Researcher: The target is a Chloroflexota protein containing a polymerase beta nucleotidyltransferase domain, and the binder is an antibody Fv.

Target: MLENFADFPSAEQLEPLARKFGLRLIVLFGSTARGVMNRESDIDLGVLSEKPLSLVQRRRLWSALSAFFPADVDLTMLDHADPLVSYQVASEGVILFETIPFAWETWKSYAVRRYWDTHKFRESQSAYLTRRAEELRHVALE

Starting binder: VH: DVQLQESGPSLVKPSQTLSLTCSVTGDSITSGGWSWIRKFPGNRLEYMGFVLSYGKPYYNPSLKSRISITRDTSKNQYYLDLNSVTTEDTATYYCANTARGYWGQGTLVTVSA VL: DIVLTQSPATLSVTPGNSVSLSCRASQSIDDLLHWYQQKSHESPRLLIKYVNERLSGIPSRFSGSGSGTDFTLSINSVETEDFGMYFCQQVDEMPYTFGGGTKLEIK

Folding the sequences together gives this model.
């Protein structure tokens, strides 16, 4: 278990913020979740909201969350994350807050299913981009 | 099951530093939310600050230049230092984890010449 | 800072009667308000979170209502053990400020 991450905000500390912004999940992922964080690494947070947040609301959420973490917060909105990002969060994520029991497990199942349901499309796109990159090898396309 | 106990002097002279210790049993202080709150004569409560999970404190802006909140996870204790006290700092001081509903019994600190 | 104004400052009541305690916020805090009880020589005790979510072990005669800026703690059929101070606290933005309190005393 991730006891070394017990120094992150407790779910009880995050609950007022989560209620204020209508959040269902706050999830730690990326290098910090993998246990490779240093003091200058960004903190990757995924959030799932009940309703879509406006750009103003997202900036306010980012500011409020930043007060609870030792480094800069990089905020990912899970409502709109593509299947690869969602799969990364599901695979690496450590739950910091969930509104109701099993919300995190339910979302993880969705993210994994969505990744595999869209897998063939991503393989076709990758094959296309690989052929295009070979044709334009002195120009990087990302 | 979780207990918090304040300790420190009950009398401090003006211009000195007020130093208090909170000893926590039944839970680890790495779990977050460990704070200091004071109650003035006349029953006004003031939220002073807390220790963030990585050791960086949050301080009430009204106290920012005078307050220091630190911790020692090996002793499971956290601390309040309030510099340059005046008689207006006379209050009952509580350590607390308000998010979880835990409070110490409180310790009265009187600041007088 | 968000200012919470509690009224009345003192409320005298005969046991068995019901009372309502008011808390008004200087700006909207939605439902991010808690209620505490503090009896003489004791620590504050959390009664109700988020306006109306009573903690386990708190008698059902305690209830809360309100939203935005106006909040109420109601005590149905006050019992002798209920006398003491009552405080509201906002948890919308730090610092998490408290109201000035209402003293509930025997009439």
């Amino acid at each position: 278990m991730l006891e070394n991450f017990a120094d992150f905000p407790s779910a009880e500390q995050l609950e007022p913020l989560a209620r204020k912004f209508g959040l269902r999940l706050i999830v730690l992922f990326g290098s910090t979740a993998r246990g490779v964080m240093n003091r200058e690494s960004d903190i990757d947070l995924g959030v799932l909201s009940e309703k879509p947040l406006s750009l103003v609301q997202r900036r306010r959420l980012w500011s409020a969350l930043s007060a609870f973490f030792p480094a800069d917060v990089d905020l990912t909105m899970l409502d709109h994350a593509d299947p690869l990002v969602s799969y990364q969060v599901a695979s690496e994520g450590v739950i910091l807050f969930e509104t109701i029991p099993f919300a995190w497990e339910t979302w993880k199942s969705y993210a994994v299913r969505r990744y595999w349901d869209t897998h063939k499309f991503r393989e076709s796109q990758s094959a296309y981009l690989t052929r295009r990159a070979e044709e334009l090898r002195h120009v990087a396309l990302e | 099951d979780v207990q918090l106990q304040e300790s420190g002097p009950s009398l401090v002279k003006p211009s000195q530093t007020l130093s208090l210790t909170c000893s926590v049993t039944g839970d680890s202080i790495t779990s977050g939310g460990w704070s200091w709150i004071r109650k003035f004569p006349g029953n006004r409560l003031e939220y002073m600050g807390f220790v963030l999970s990585y050791g960086k404190p949050y301080y009430n802006p009204s106290l920012k230049s005078r307050i220091s909140i630190t911790r020692d996870t090996s002793k499971n204790q956290y601390y309040l230092d309030l510099n340059s006290v005046t008689t207006e700092d006379t209050a009952t001081y509580y350590c607390a984890n308000t998010a979880r509903g835990y409070w110490g019994q409180g310790t009265l600190v009187t600041v007088s010449a | 800072d968000i200012v919470l104004t509690q009224s009345p400052a003192t409320l005298s009541v005969t046991p068995g009667n019901s009372v309502s305690l008011s808390c008004r916020a200087s700006q909207s805090i939605d439902d991010l308000l808690h209620w505490y009880q503090q009896k003489s020589h004791e620590s504050p005790r959390l009664l109700i979170k988020y306006v109306n979510e009573r903690l386990s072990g708190i008698p059902s005669r305690f209830s809360g209502s309100g939203s935005g800026t106006d909040f109420t703690l109601s005590i149905n059929s006050v019992e002798t053990e209920d006398f003491g101070m009552y405080f509201c606290q906002q948890v919308d933005e730090m610092p998490y400020t408290f109201g000035g309190g209402t003293k509930l005393e025997i009439k």

Where is the site?

Modeller: It spans helices and loops, from A6 to K20 and from S66 to P70, mixing charged and nonpolar side chains. Structures and effects alike are computed, not measured, with each effect based on how a model rates the predicted interface. Target residues have no prefix, while H: and L: mark the binder's heavy and light chains, each numbered sequentially. The baseline is the best design so far.

Researcher: The first round makes H:L52V, H:Y54R and H:Y58N in CDR-H2. The leucine rests on F68, H:Y54 rests on P70, and H:Y58 has no stable partner. Do these changes disrupt association?

Modeller: No, predicted association is promoted, and this becomes the baseline. H:V52 still meets F68, while H:R54 lies against D7, M37 and P70 and hydrogen-bonds to D7 through its own backbone. H:N58 bonds to the A67 backbone, H:K56 to the S66 backbone, and L:D31 gains a salt bridge with R19. The loop may fit more closely, but no single change can be credited.

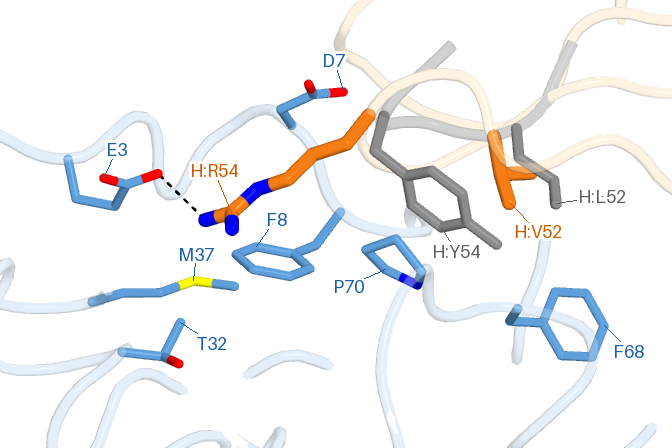
H:Y54R and H:L52V near D7, M37, F68 and P70, with old side chains gray, new ones orange and target residues blue. Each close-up shows one of several predicted models, with close polar atoms joined by dashes; the text goes by what most predictions agree on, which may be fewer bonds.

Researcher: H:F50, also in CDR-H2, sits against F68. With H:F50Q, is binding increased, decreased or unchanged?

Modeller: Essentially unchanged in the prediction, so the baseline stays. Glutamine hydrogen-bonds to Q13, and H:N58 loses its bond to A67. The new polar contact may roughly repay the lost aromatic packing.

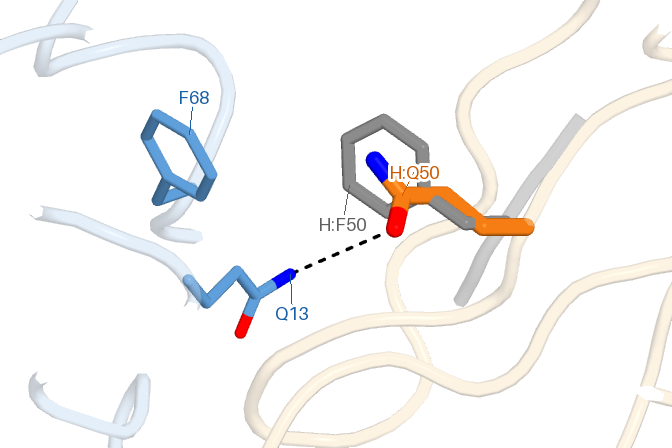
H:F50Q with target residues Q13 and F68.

Researcher: H:T30 touches D7, H:R100 forms a salt bridge with E12, and L:E53 forms one with R19 while lying near the like-charged E15. Is binding preserved, improved or reduced following H:T30A, H:R100Y and L:E53N?

Modeller: Predicted binding is greatly reduced. Tyrosine hydrogen-bonds to E12, but both salt bridges are gone, and the alanine and asparagine only graze the target. CDR-H2 also loses hydrogen bonds to D7 and S66. Removing charge pairs probably matters, though the changes cannot be separated here.

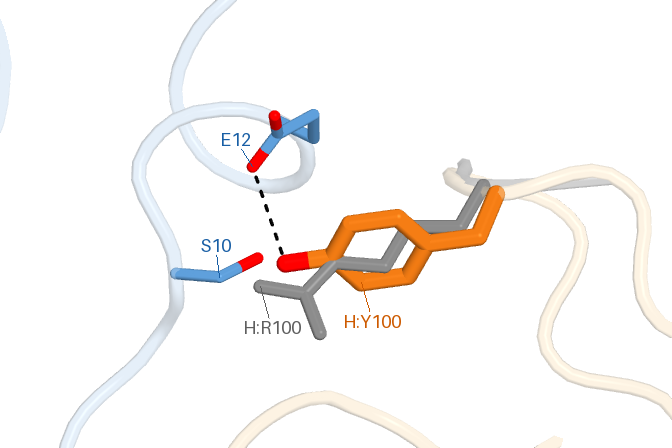
H:R100Y with target residues S10 and E12.

Researcher: H:I29 has no lasting contact, H:R54 meets D7, M37 and P70, and H:K56 bonds to the backbones of S66 and F69. What do H:I29V, H:R54F and H:K56R do to the strength of the complex?

Modeller: They weaken it, as modelled. H:V29 remains uninvolved, and H:F54 lies against E3, D7 and P70 without the backbone bond to D7. H:R56 keeps only the S66 bond, and the framework residue H:R71 loses its salt bridge with D7. Poorer polar pairing around that aspartate may be the cause.

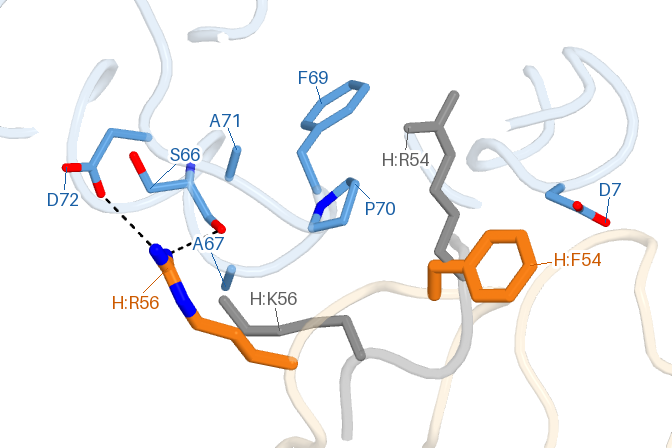
H:R54F and H:K56R with target residues D7, S66, F69 and P70.

Researcher: H:R100W alone replaces the CDR-H3 arginine that lies against E12 and pairs with its charge. Does it improve recognition?

Modeller: No, predicted recognition worsens sharply. Tryptophan finds no consistent contact with the target. This isolates the position and suggests that a large neutral ring cannot replace a flexible, positive side chain beside the glutamate.

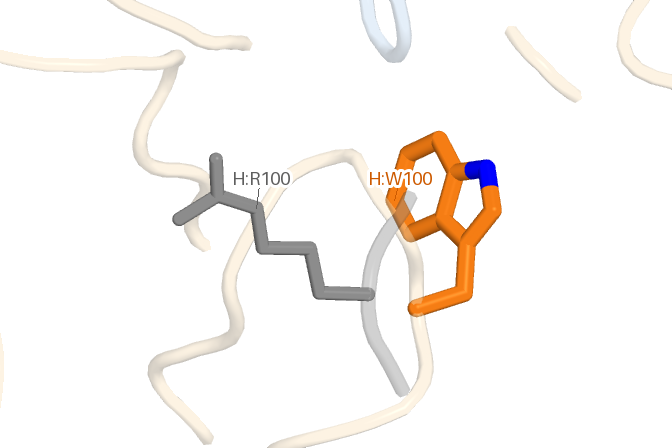
H:R100W, with the old binder laid onto the new pose and no target residue close enough to draw.

Researcher: L:D31 in CDR-L1 has a salt bridge with R19. Is the binder improved by L:D31S?

Modeller: It appears not; computed binding worsens. Serine makes no sustained contact, and the contacts of H:T30 with D7 and H:N58 with A67 also go. A short, neutral side chain probably cannot hold R19 as the carboxylate does.

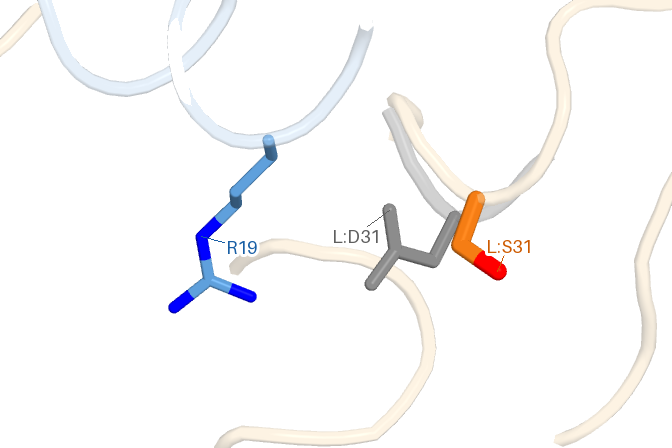
L:D31S with target residue R19.

Researcher: H:S53 in CDR-H2 hydrogen-bonds to the D7 backbone and touches F8. Does H:S53Y disrupt association?

Modeller: Yes, predicted association is severely disrupted. Tyrosine leans on D7 without that bond, and the neighbouring bonds from H:R54 to D7 and H:K56 to S66 disappear. Serine's hydroxyl sits close to its own main chain, so it likely allows a close approach that tyrosine's distant hydroxyl cannot reproduce.

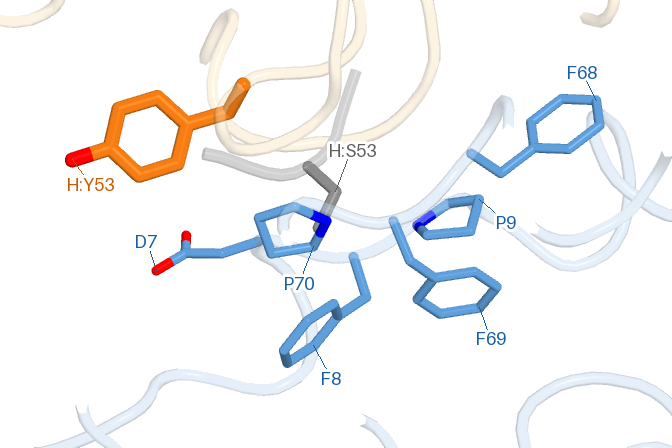
H:S53Y with target residues D7, F8, F69 and P70.

Researcher: L:M94 in CDR-L3 has no regular partner on the target. How would you classify the effect of L:M94L on binding?

Modeller: Increased, by prediction, and the change joins the baseline. Leucine settles against F68, plausibly because its branched, less flexible side chain presents a steadier nonpolar surface to the ring. Elsewhere, H:S31 gains a backbone-to-backbone bond with S10, H:A99 reaches Q13, and H:R54 shifts its packing from D7 to F8. H:N58 loses its A67 bond, so that bond seems dispensable.

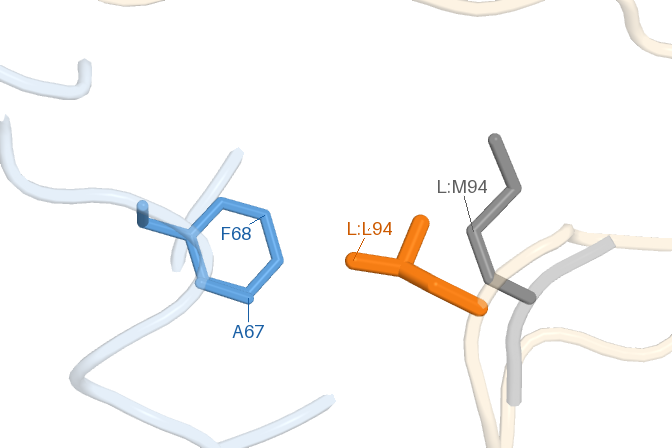
L:M94L with target residues A67 and F68.

Researcher: In this baseline, H:S53 bonds to the D7 backbone and nestles against D7 and F8. Is binding preserved, improved or reduced following H:S53F?

Modeller: Reduced, according to the model. Phenylalanine only brushes D7, H:R54 leaves F8 and P70, and the S10 bond is lost. The ring cannot supply serine's hydrogen bond and may also displace its neighbours.

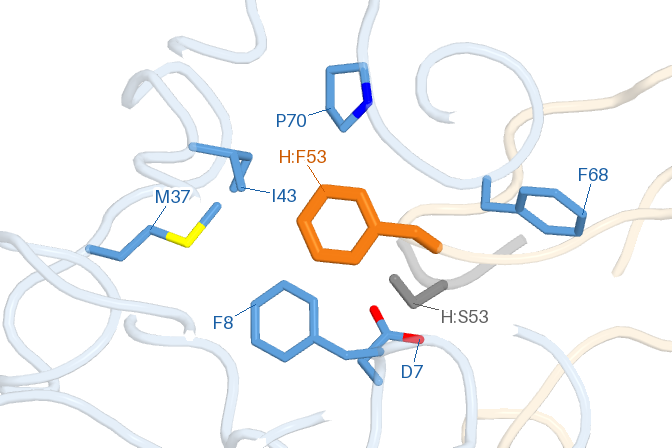
H:S53F with target residues D7, F8, F68 and P70.

Researcher: Now H:S53F comes with H:S31N and H:R100K. The old residues provide the D7 backbone bond, the S10 backbone bond and the E12 salt bridge, respectively. What happens to the strength of the complex?

Modeller: It is predicted to weaken. Here H:F53 fits against D7, F8, I43, F69 and P70, but H:N31 scarcely reaches A6, and H:K100 only skims S10 and E12. The broader packing apparently fails to make up for the missing polar contacts.

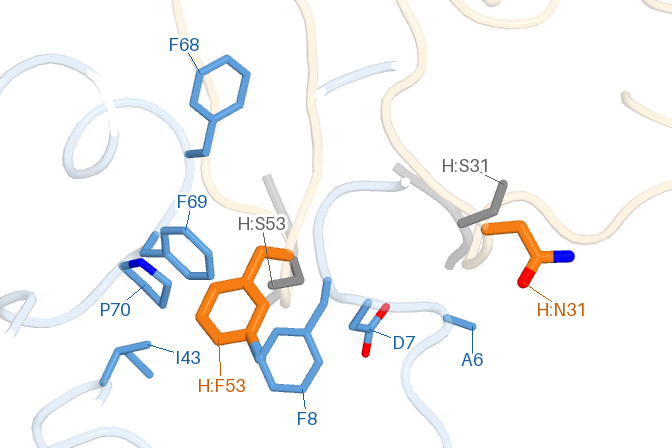
H:S53F and H:S31N with target residues A6, D7, F8, I43, F69 and P70.

Researcher: Take H:S31N alone, at the CDR-H1 position whose backbone pairs with that of S10. Does it confer improved recognition?

Modeller: No; predicted recognition is about the same, and the baseline keeps serine. Asparagine has no persistent contact, while H:V52 gains P9, H:S53 gains P70 and L:L32 gains P16. The S10 bond seems replaceable, which points toward the other two changes as the cause of the previous round's loss.

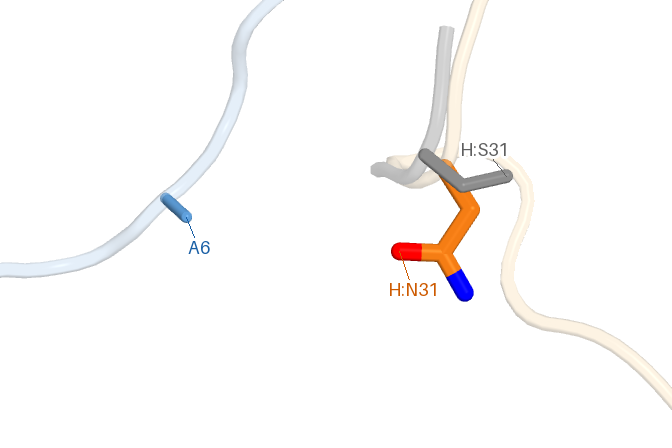
H:S31N with target residue A6.

Researcher: L:V91 in CDR-L3 rests on P16. Is the binder improved by L:V91F?

Modeller: It appears not; modelled binding worsens. Phenylalanine still meets P16, but E15 loses its salt bridge with L:K49 and its hydrogen bond with L:Y50, and the S10 bond goes too. The larger side chain may nudge this helix away from its polar partners, even though L:L32 gains some packing.

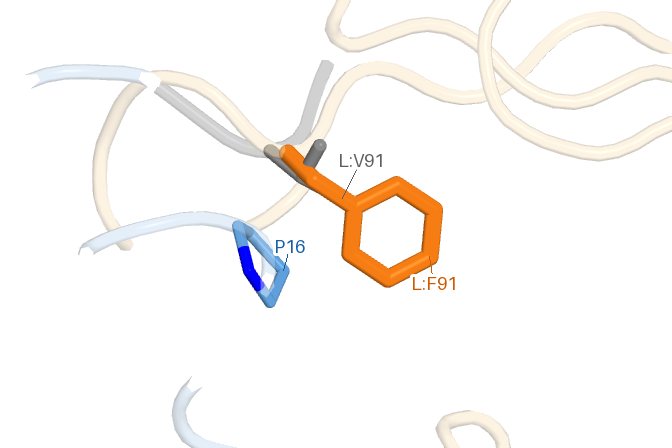
L:V91F with target residue P16.

Researcher: H:T30 bonds to the A6 backbone and touches D7, H:S31 bonds to S10, and H:R100 pairs with E12. Do H:T30I, H:S31F and H:R100K disrupt association?

Modeller: Yes, association is expected to suffer. H:I30 contacts A6 and H:F31 contacts F5 and A6, with neither hydrogen bond retained. H:K100 touches E12 but again forms no salt bridge. Arginine's longer reach and broader charged group may matter here, although lysine is only seen alongside other changes.

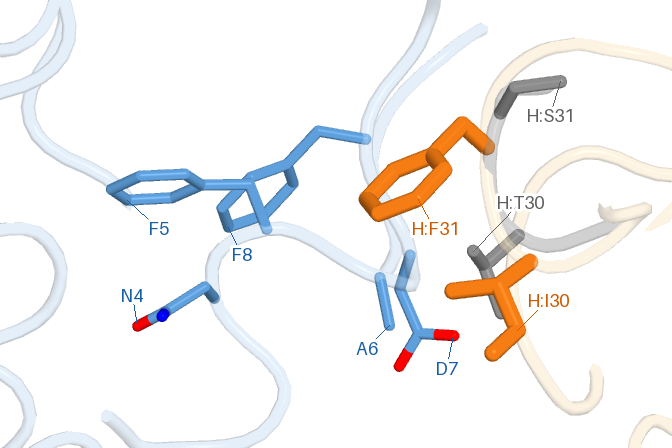
H:S31F and H:T30I with target residues F5, A6 and D7.

Researcher: H:S53 engages D7 and F8, H:A99 lies against E12 and Q13, and H:R100 bridges to E12. With H:S53L, H:A99S and H:R100Y, is binding increased, decreased or unchanged?

Modeller: Greatly decreased in the prediction. Leucine touches D7 without bonding to its backbone, H:S99 keeps only E12, and tyrosine gives E12 a hydrogen bond in place of the salt bridge. H:R54 gains a salt bridge with D7, evidently too little to compensate. This fits the earlier losses at H:S53 and H:R100, leaving the effect of H:A99S unknown.

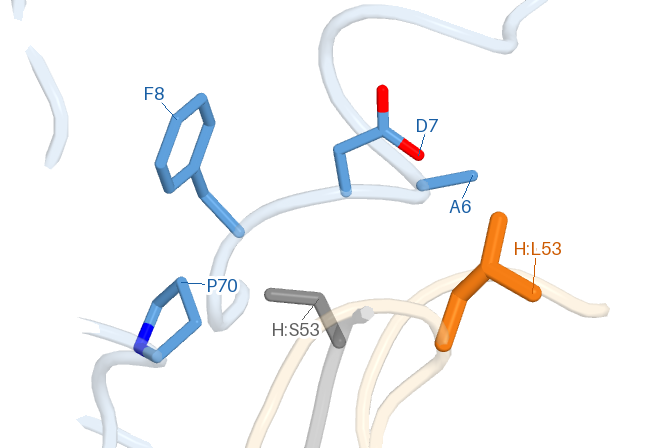
H:S53L with target residues A6, D7, F8 and P70.

Researcher: The backbone of H:G33 bonds to Q13, L:V91 meets P16, and L:Y96 lightly brushes P16 and F68. How does binding fare following H:G33I, L:V91W and L:Y96L?

Modeller: Predicted binding is much reduced. The model cannot place this binder reliably, so contacts cannot explain the result. Crowding where glycine and valine sit is possible, but that is only a guess.

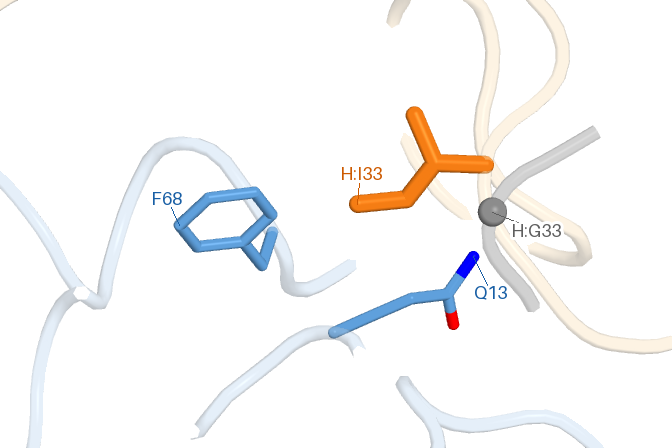
H:G33I with target residues Q13 and F68.

Researcher: Which design comes out best overall?

Modeller: The one carrying H:L52V, H:Y54R, H:Y58N and L:M94L. Its predicted binding is far better than the starting design's, and its interface is modelled with confidence.

Final binder: VH: DVQLQESGPSLVKPSQTLSLTCSVTGDSITSGGWSWIRKFPGNRLEYMGFVVSRGKPNYNPSLKSRISITRDTSKNQYYLDLNSVTTEDTATYYCANTARGYWGQGTLVTVSA VL: DIVLTQSPATLSVTPGNSVSLSCRASQSIDDLLHWYQQKSHESPRLLIKYVNERLSGIPSRFSGSGSGTDFTLSINSVETEDFGMYFCQQVDELPYTFGGGTKLEIK

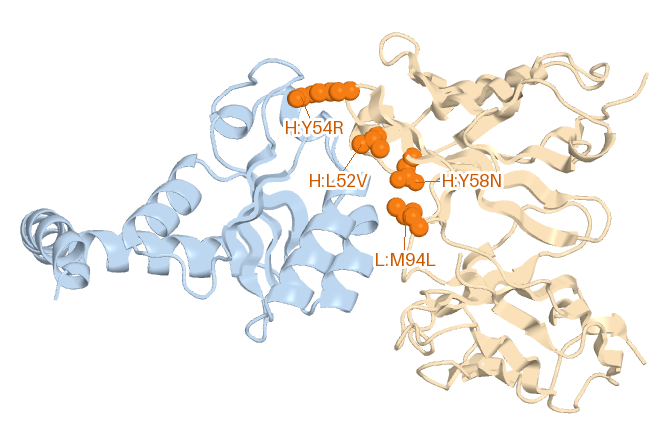
The whole final complex, with the target pale blue, the binder pale orange and side chains that differ from the start as orange spheres.

Researcher: What does this target want from a binder?

Modeller: The predictions favor opposite charges along its helices: H:R100 for E12, H:R71 for D7, L:K49 for E15, L:D31 and L:E53 for R19, and L:D92 for K20. Single changes support H:R100 and L:D31, while the rest are inferred mainly from contacts.

They also favor nonpolar side chains around F68, with leucine at L:94 joining H:V52 and H:F50, although glutamine is tolerated at H:50. Near D7 and F8, they favor a small hydrogen-bonding serine at H:53, beside the long arginine at H:54 that reaches P70. H:T30 and the H:G33 backbone add bonds to A6 and Q13, and a compact valine at L:91 suits P16.

They argue against bulky residues at H:53 or L:91, aromatic replacements for H:R100, and removing the charge at L:31. In these models, extra packing seldom makes up for a lost salt bridge or the lost bond to the D7 backbone.